The starting design is a 70-residue minibinder that sets three strands and their neighbouring acidic loops against its target, an HTH tetR-type domain-containing protein. All structures and outcomes described here are computed predictions, and none has been measured.

Target: MSKSALKILDTAEKLFNENSFVGVGVDLIRDESGCSKTTMYTYYKNKNQLVKSVLVARDERFKQSLLGYVGDATGLEAINKILDWHTNWFRQDFFKGCLFVRAVAESNQDDQDIISISKAHKQWIKVLIAENCNIPNGEALSELIYTVIEGLISRFLVDGFDETLAINMKNSINQLFNIHQH

Starting design: DDDDDDNVVYPVDDDDDDGVAFLLFKEVNGYSVYEIDLSDDDDNAKELKTFKTKKAAVKFIKKLIAYAKQ

From the binder's strands, Val9, Leu23 and Ile36 gather around target Tyr41, while Phe25, Glu27 and Tyr34 meet target Lys45. In one binder loop, Asp16 hydrogen-bonds to the backbone of target Lys37 and Thr38, and Asp17 forms a salt bridge with target Arg30. Another loop, carrying Leu38, Asp41 and Asp43, reaches target Lys37, Asp27 and Lys47.

The D43Q variant is predicted to bind far worse than the start. Binder Asp43 hydrogen-bonds to the backbone of target Lys47, whereas glutamine bonds to that of Tyr44 and lies against Val26 and Tyr41. Binder Asp16 also loses its backbone bonds to the target, suggesting a disturbance that spreads.

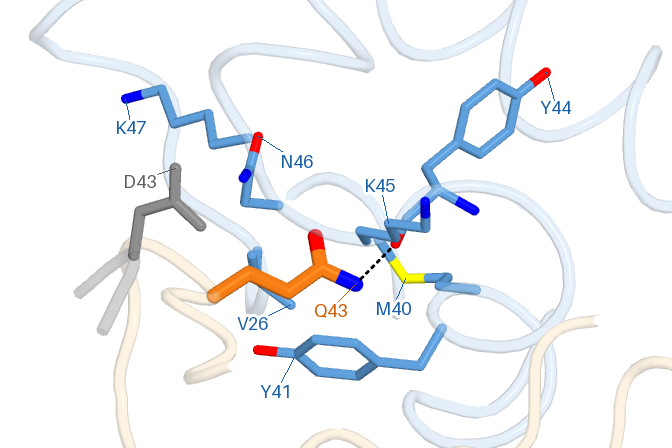
D43Q beside target Val26, Tyr41, Tyr44 and Lys47, with the old side chain gray, the new one orange and target residues blue. In every panel, a dashed line is a polar contact in that particular model; the text counts only contacts that most of the models share.

V9R also ranks far worse. Binder Val9 nestles among target Thr38, Tyr41 and Thr42, and with arginine there the binder cannot be placed reliably. A long, charged side chain may simply not fit, so the start remains the working design.

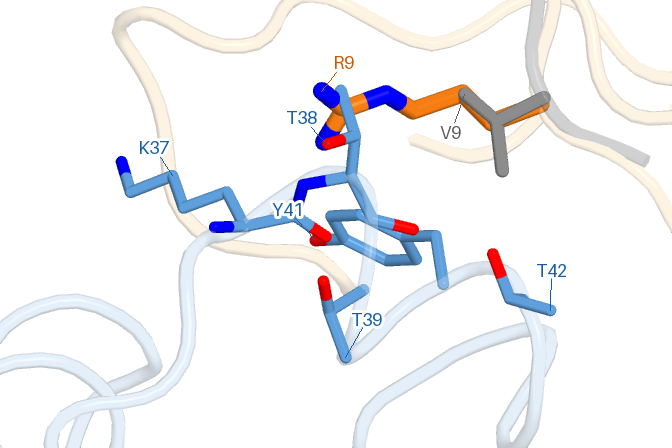
V9R laid onto the earlier design's pose, near target Thr38, Tyr41 and Thr42.

A45P is predicted to be helpful and enters the working design. Binder Ala45 only grazes target Lys45, while proline rests against Asn46, and binder Leu38 gains contact with target Lys37. The proline ring restricts the backbone and may steady this loop.

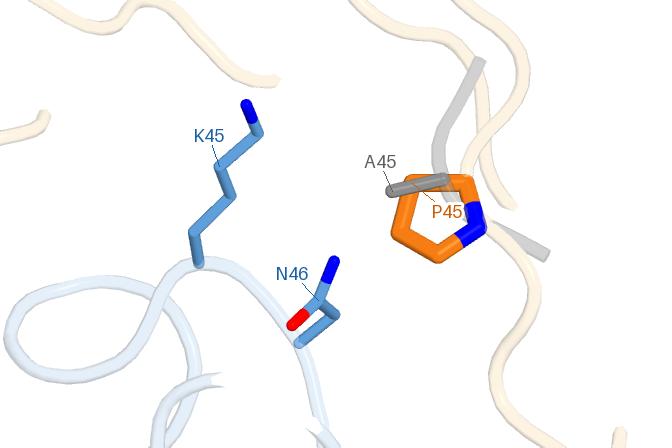
A45P beside target Lys45 and Asn46.

L38V is predicted to be very damaging and is dropped. Valine keeps the backbone hydrogen bond and contact with target Lys37 but no longer reaches Tyr41, and binder Asp16 loses a backbone bond to target Lys37. A shorter side chain that branches next to the backbone seems to suit this spot poorly.

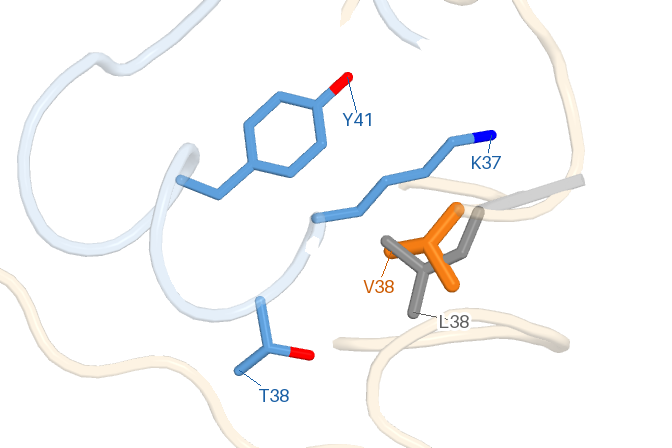
L38V with target Lys37, Thr38 and Tyr41.

Together, D16E, L23R and F25Y rank worse, and none is kept. Each brings a new hydrogen bond: Glu16 to target Ser36, Arg23 to the backbone of target Tyr41, and Tyr25 to target Gln49. The Asp16 side-chain bond to target Thr38 is lost. Putting a positive charge beside target Lys45 might outweigh the gains, but the effects cannot be separated.

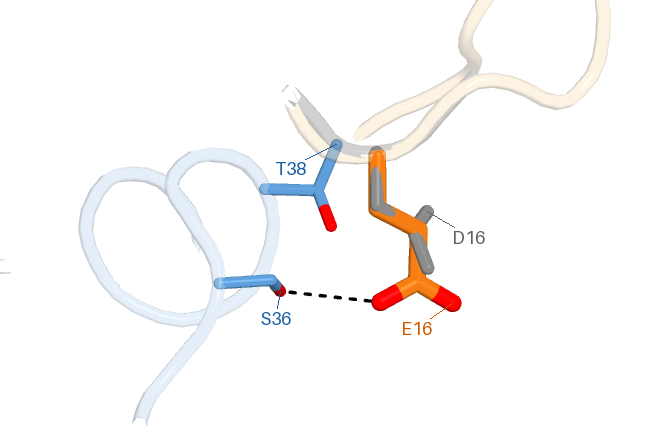
D16E beside target Ser36 and Thr38.

The variant with L23I, E27N and L38I is predicted to bind worse and is set aside. Binder Ile23 still touches target Tyr41, but Ile38 does not, and Asn27 gives up the salt bridge to target Lys45. The loss at position 38 echoes L38V, though this variant does not isolate a cause.

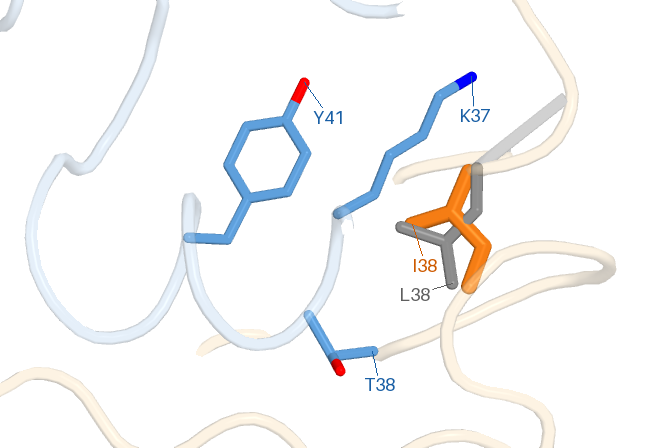
L38I near target Lys37, Thr38 and Tyr41.

D43G is predicted to bind better and is carried forward. The aspartate's contacts with target Val26, Tyr41 and Lys47 give way to a hydrogen bond between the backbones of binder Gly43 and target Lys47, and binder Pro45 now reaches target Tyr41. With no side chain and more backbone freedom, glycine probably lets the loop settle in a way that aspartate and glutamine do not.

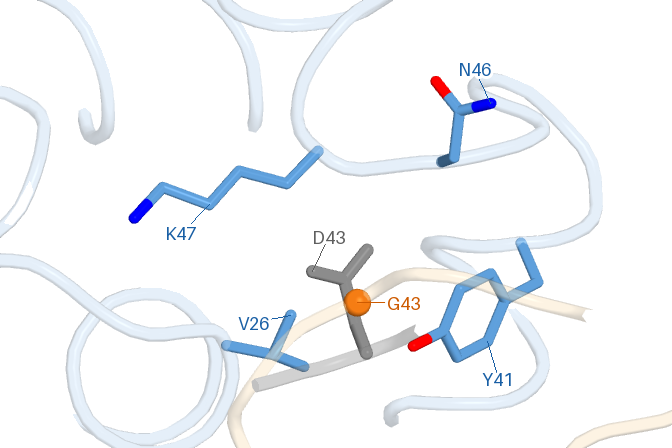
D43G among target Val26, Tyr41, Asn46 and Lys47.

Y34F is predicted to be harmless but brings no gain, and it is not kept. Binder Tyr34 leans on target Lys45, and without the hydroxyl the ring has no consistent partner. That contact appears to matter little.

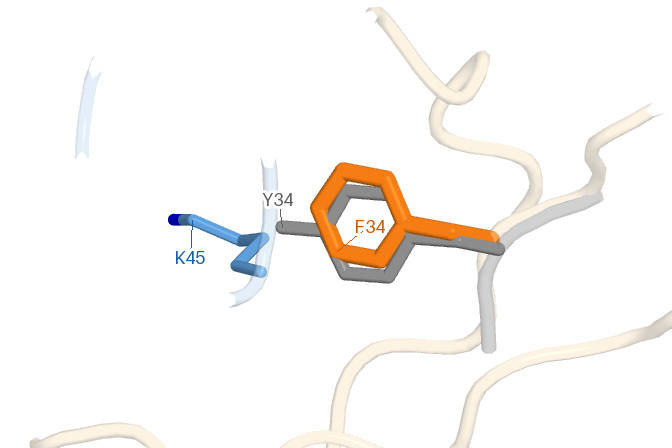
Y34F with target Lys45.

D1T ranks about the same, leaving the working design as it is. Neither aspartate nor threonine at the binder's N-terminus makes lasting contact with the target.

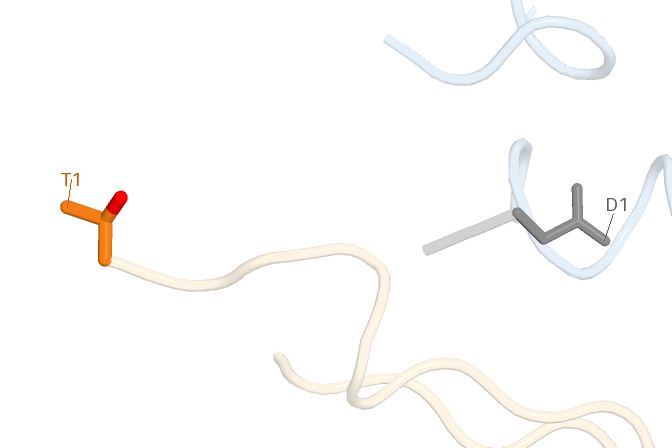
D1T, with the old binder laid onto the new pose and no target residue near enough to draw.

Combining D15L, S39E and D41I is predicted to be very harmful, and the variant is discarded. Binder positions 15 and 39 have little contact before or after. Ile41 keeps the backbone bond to target Val26 but cannot make the aspartate's side-chain bonds to the backbone of Val26 and Asp27. Binder Asp16 also loses its backbone pairing with target Lys37 and Thr38. These losses are plausible causes, though no single change can be blamed.

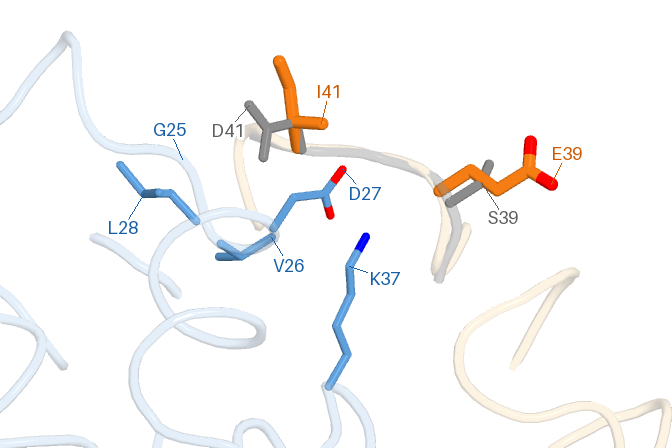
D41I and S39E near target Gly25, Val26, Asp27 and Lys37.

V9T, I36V and D41N are together predicted to be advantageous, and all join the working design. Binder Thr9 is about the size of valine but adds hydrogen bonds to target Thr42 and the backbone of Thr38. Binder Val36 stays against target Tyr41. Asn41 preserves the aspartate's hydrogen bonds while removing a negative charge beside target Asp27. Both the new bonds and the relieved repulsion could help, and their shares are unknown. Binder Asp16 also rearranges, forming a salt bridge with target Arg30.

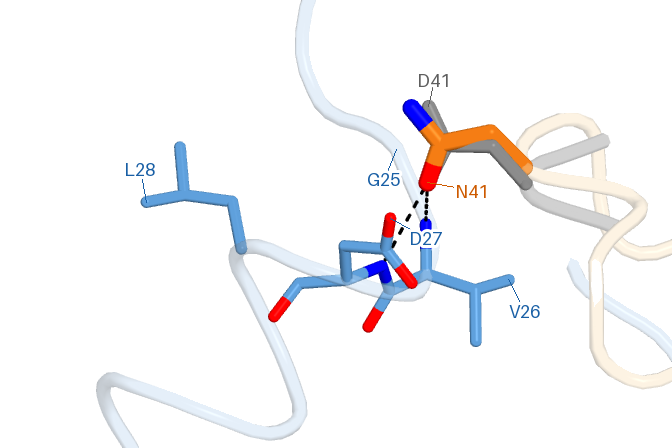
D41N beside target Gly25, Val26 and Asp27.

With D17V, E27Q and L38A, the binder is predicted to bind far worse, and the working design stands. Two salt bridges go at once, as binder Val17 lets go of target Arg30 and binder Gln27 only skims target Lys45. Ala38 keeps its backbone bond to target Lys37 but no longer rests against it, and binder Asp16 loses a bond to that same lysine. The damage cannot be assigned to any one change.

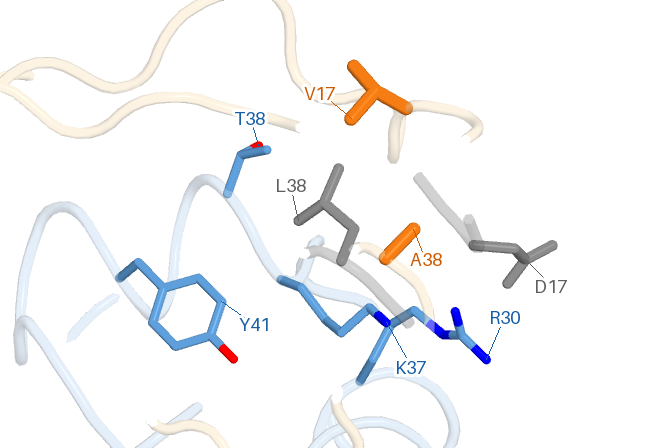
L38A and D17V near target Arg30, Lys37, Thr38 and Tyr41.

The reversal G43D ranks worse, so glycine stays. The restored aspartate only brushes target Tyr41, and the backbone bond to target Lys47 disappears. This supports the idea that a side chain here gets in the loop's way.

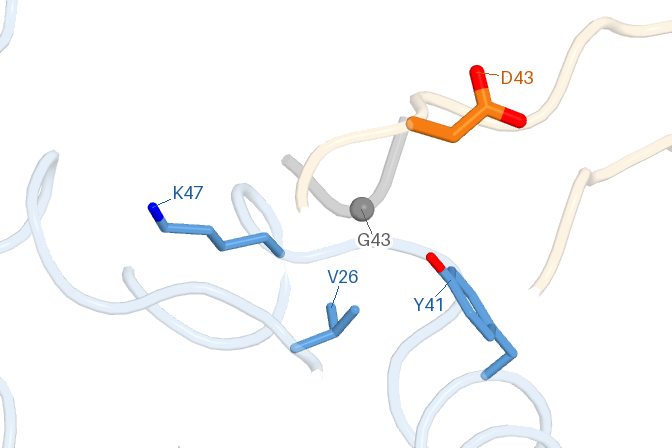
G43D with target Val26, Tyr41 and Lys47.

On its own, L38I is predicted to bind worse, and leucine is retained. Both residues touch target Lys37 and bond to it through their backbone, so the local contacts do not explain the result. Elsewhere, binder Asp16 loses its salt bridge to target Arg30. Isoleucine, like valine, branches next to the backbone, which may shift how the loop sits.

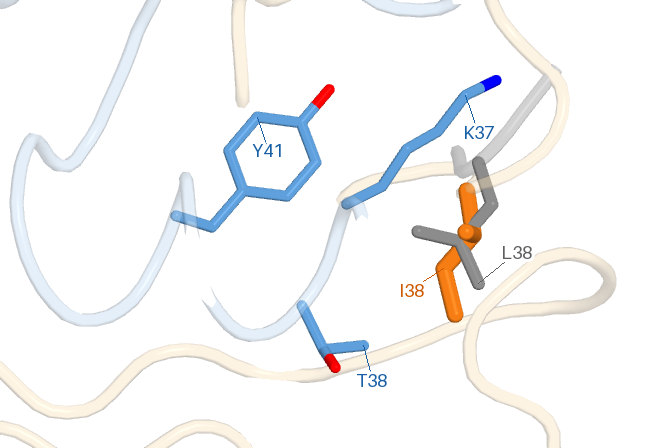
L38I beside target Lys37, Thr38 and Tyr41.

D16E alone is predicted to be tolerated, ranking about level with the working design, which keeps aspartate. Glutamate gives up the salt bridge to target Arg30 but hydrogen-bonds to target Ser36 and Thr38 and pairs with the backbone of Lys37 and Thr38. The trade appears roughly even. It hints that L23R or F25Y was the burden in the earlier combination, although the surrounding design has since changed.

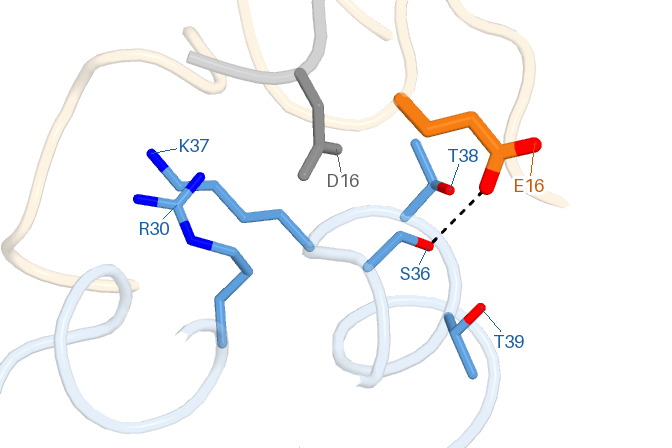
D16E among target Arg30, Ser36, Lys37 and Thr38.

The single change E27Q is predicted to bind about equally well and is not adopted. The salt bridge from binder Glu27 to target Lys45 dwindles to a glancing contact at no evident cost. That points toward D17V, L38A or both as the source of the large drop when the three came together.

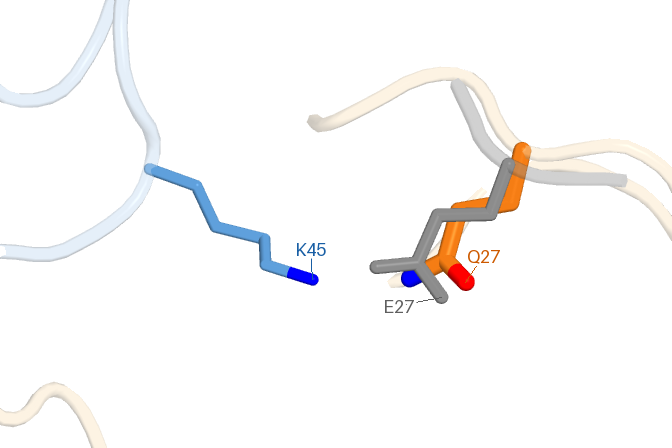
E27Q with target Lys45.

D42E is predicted to be neutral, and aspartate remains. Binder Asp42 sits in a loop at the fringe of target Val26 and Lys47. The longer glutamate keeps the same charge and adds only a faint contact with target Val22, probably too little to matter.

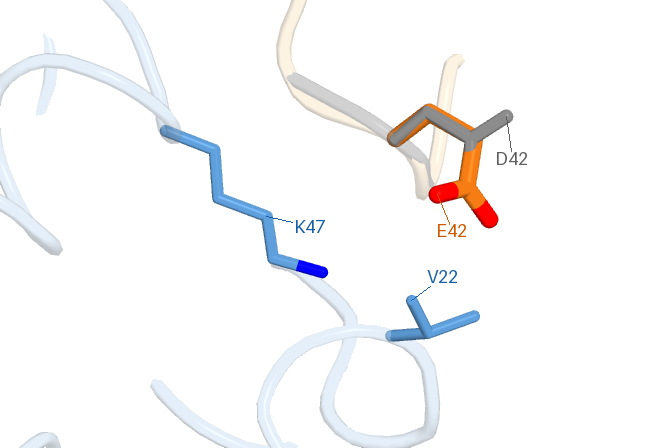
D42E near target Val22 and Lys47.

E27M ranks about the same and is left out. Methionine cannot form the salt bridge and hardly meets target Lys45. As with glutamine, the charge at this strand position seems dispensable.

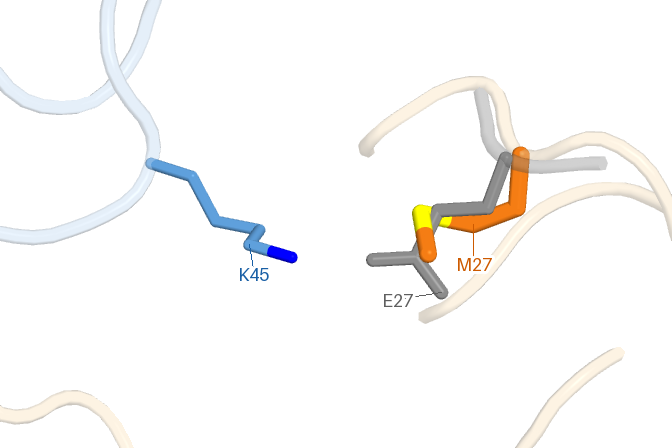
E27M beside target Lys45.

The best design overall carries V9T, I36V, D41N, D43G and A45P. It ranks far better than the start, and its interface is predicted with confidence.

Final design: DDDDDDNVTYPVDDDDDDGVAFLLFKEVNGYSVYEVDLSDNDGNPKELKTFKTKKAAVKFIKKLIAYAKQ

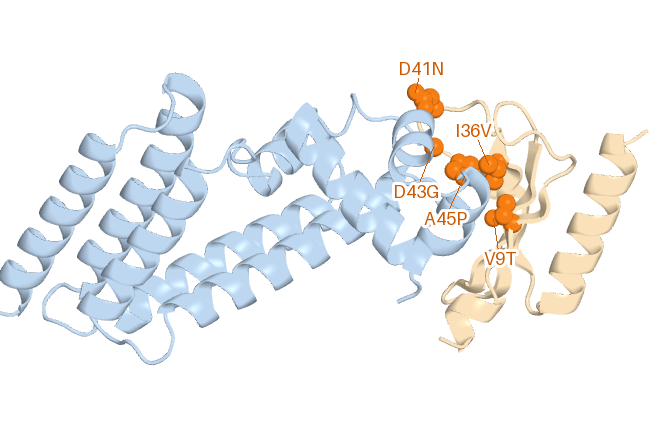
The whole final complex, with the target pale blue, the binder pale orange and the side chains that differ from the start as orange spheres.

Against this target, the predictions favor a binder whose loops hydrogen-bond to exposed target backbone while its strands cover target Thr38, Tyr41 and Thr42. The clearest preferences lie in one binder loop: leucine at 38 against target Lys37, glycine at 43 against the backbone of target Lys47, and proline at 45 on target Tyr41 and Asn46. They also favor a small hydroxyl-bearing threonine at binder position 9, a compact hydrophobic valine at 36 and a neutral, hydrogen-bonding asparagine at 41 beside target Asp27, though these are supported only as a group. Acidic residues at binder positions 16 and 17 suit the region around target Arg30 and Lys37, with either aspartate or glutamate accepted at 16. Binder Leu23 and Phe25 provide hydrophobic cover near target Tyr41 and Lys45, but neither is tested alone.

In the binder, the predictions disfavor arginine at 9, valine or isoleucine at 38, and aspartate or glutamine at 43. Hydrophobic replacements at 17 and 41, alanine at 38 and arginine at 23 are suspect, but only from combined changes. Binder positions 1, 27, 34 and 42 accept the single changes tried and look like the places with the most freedom.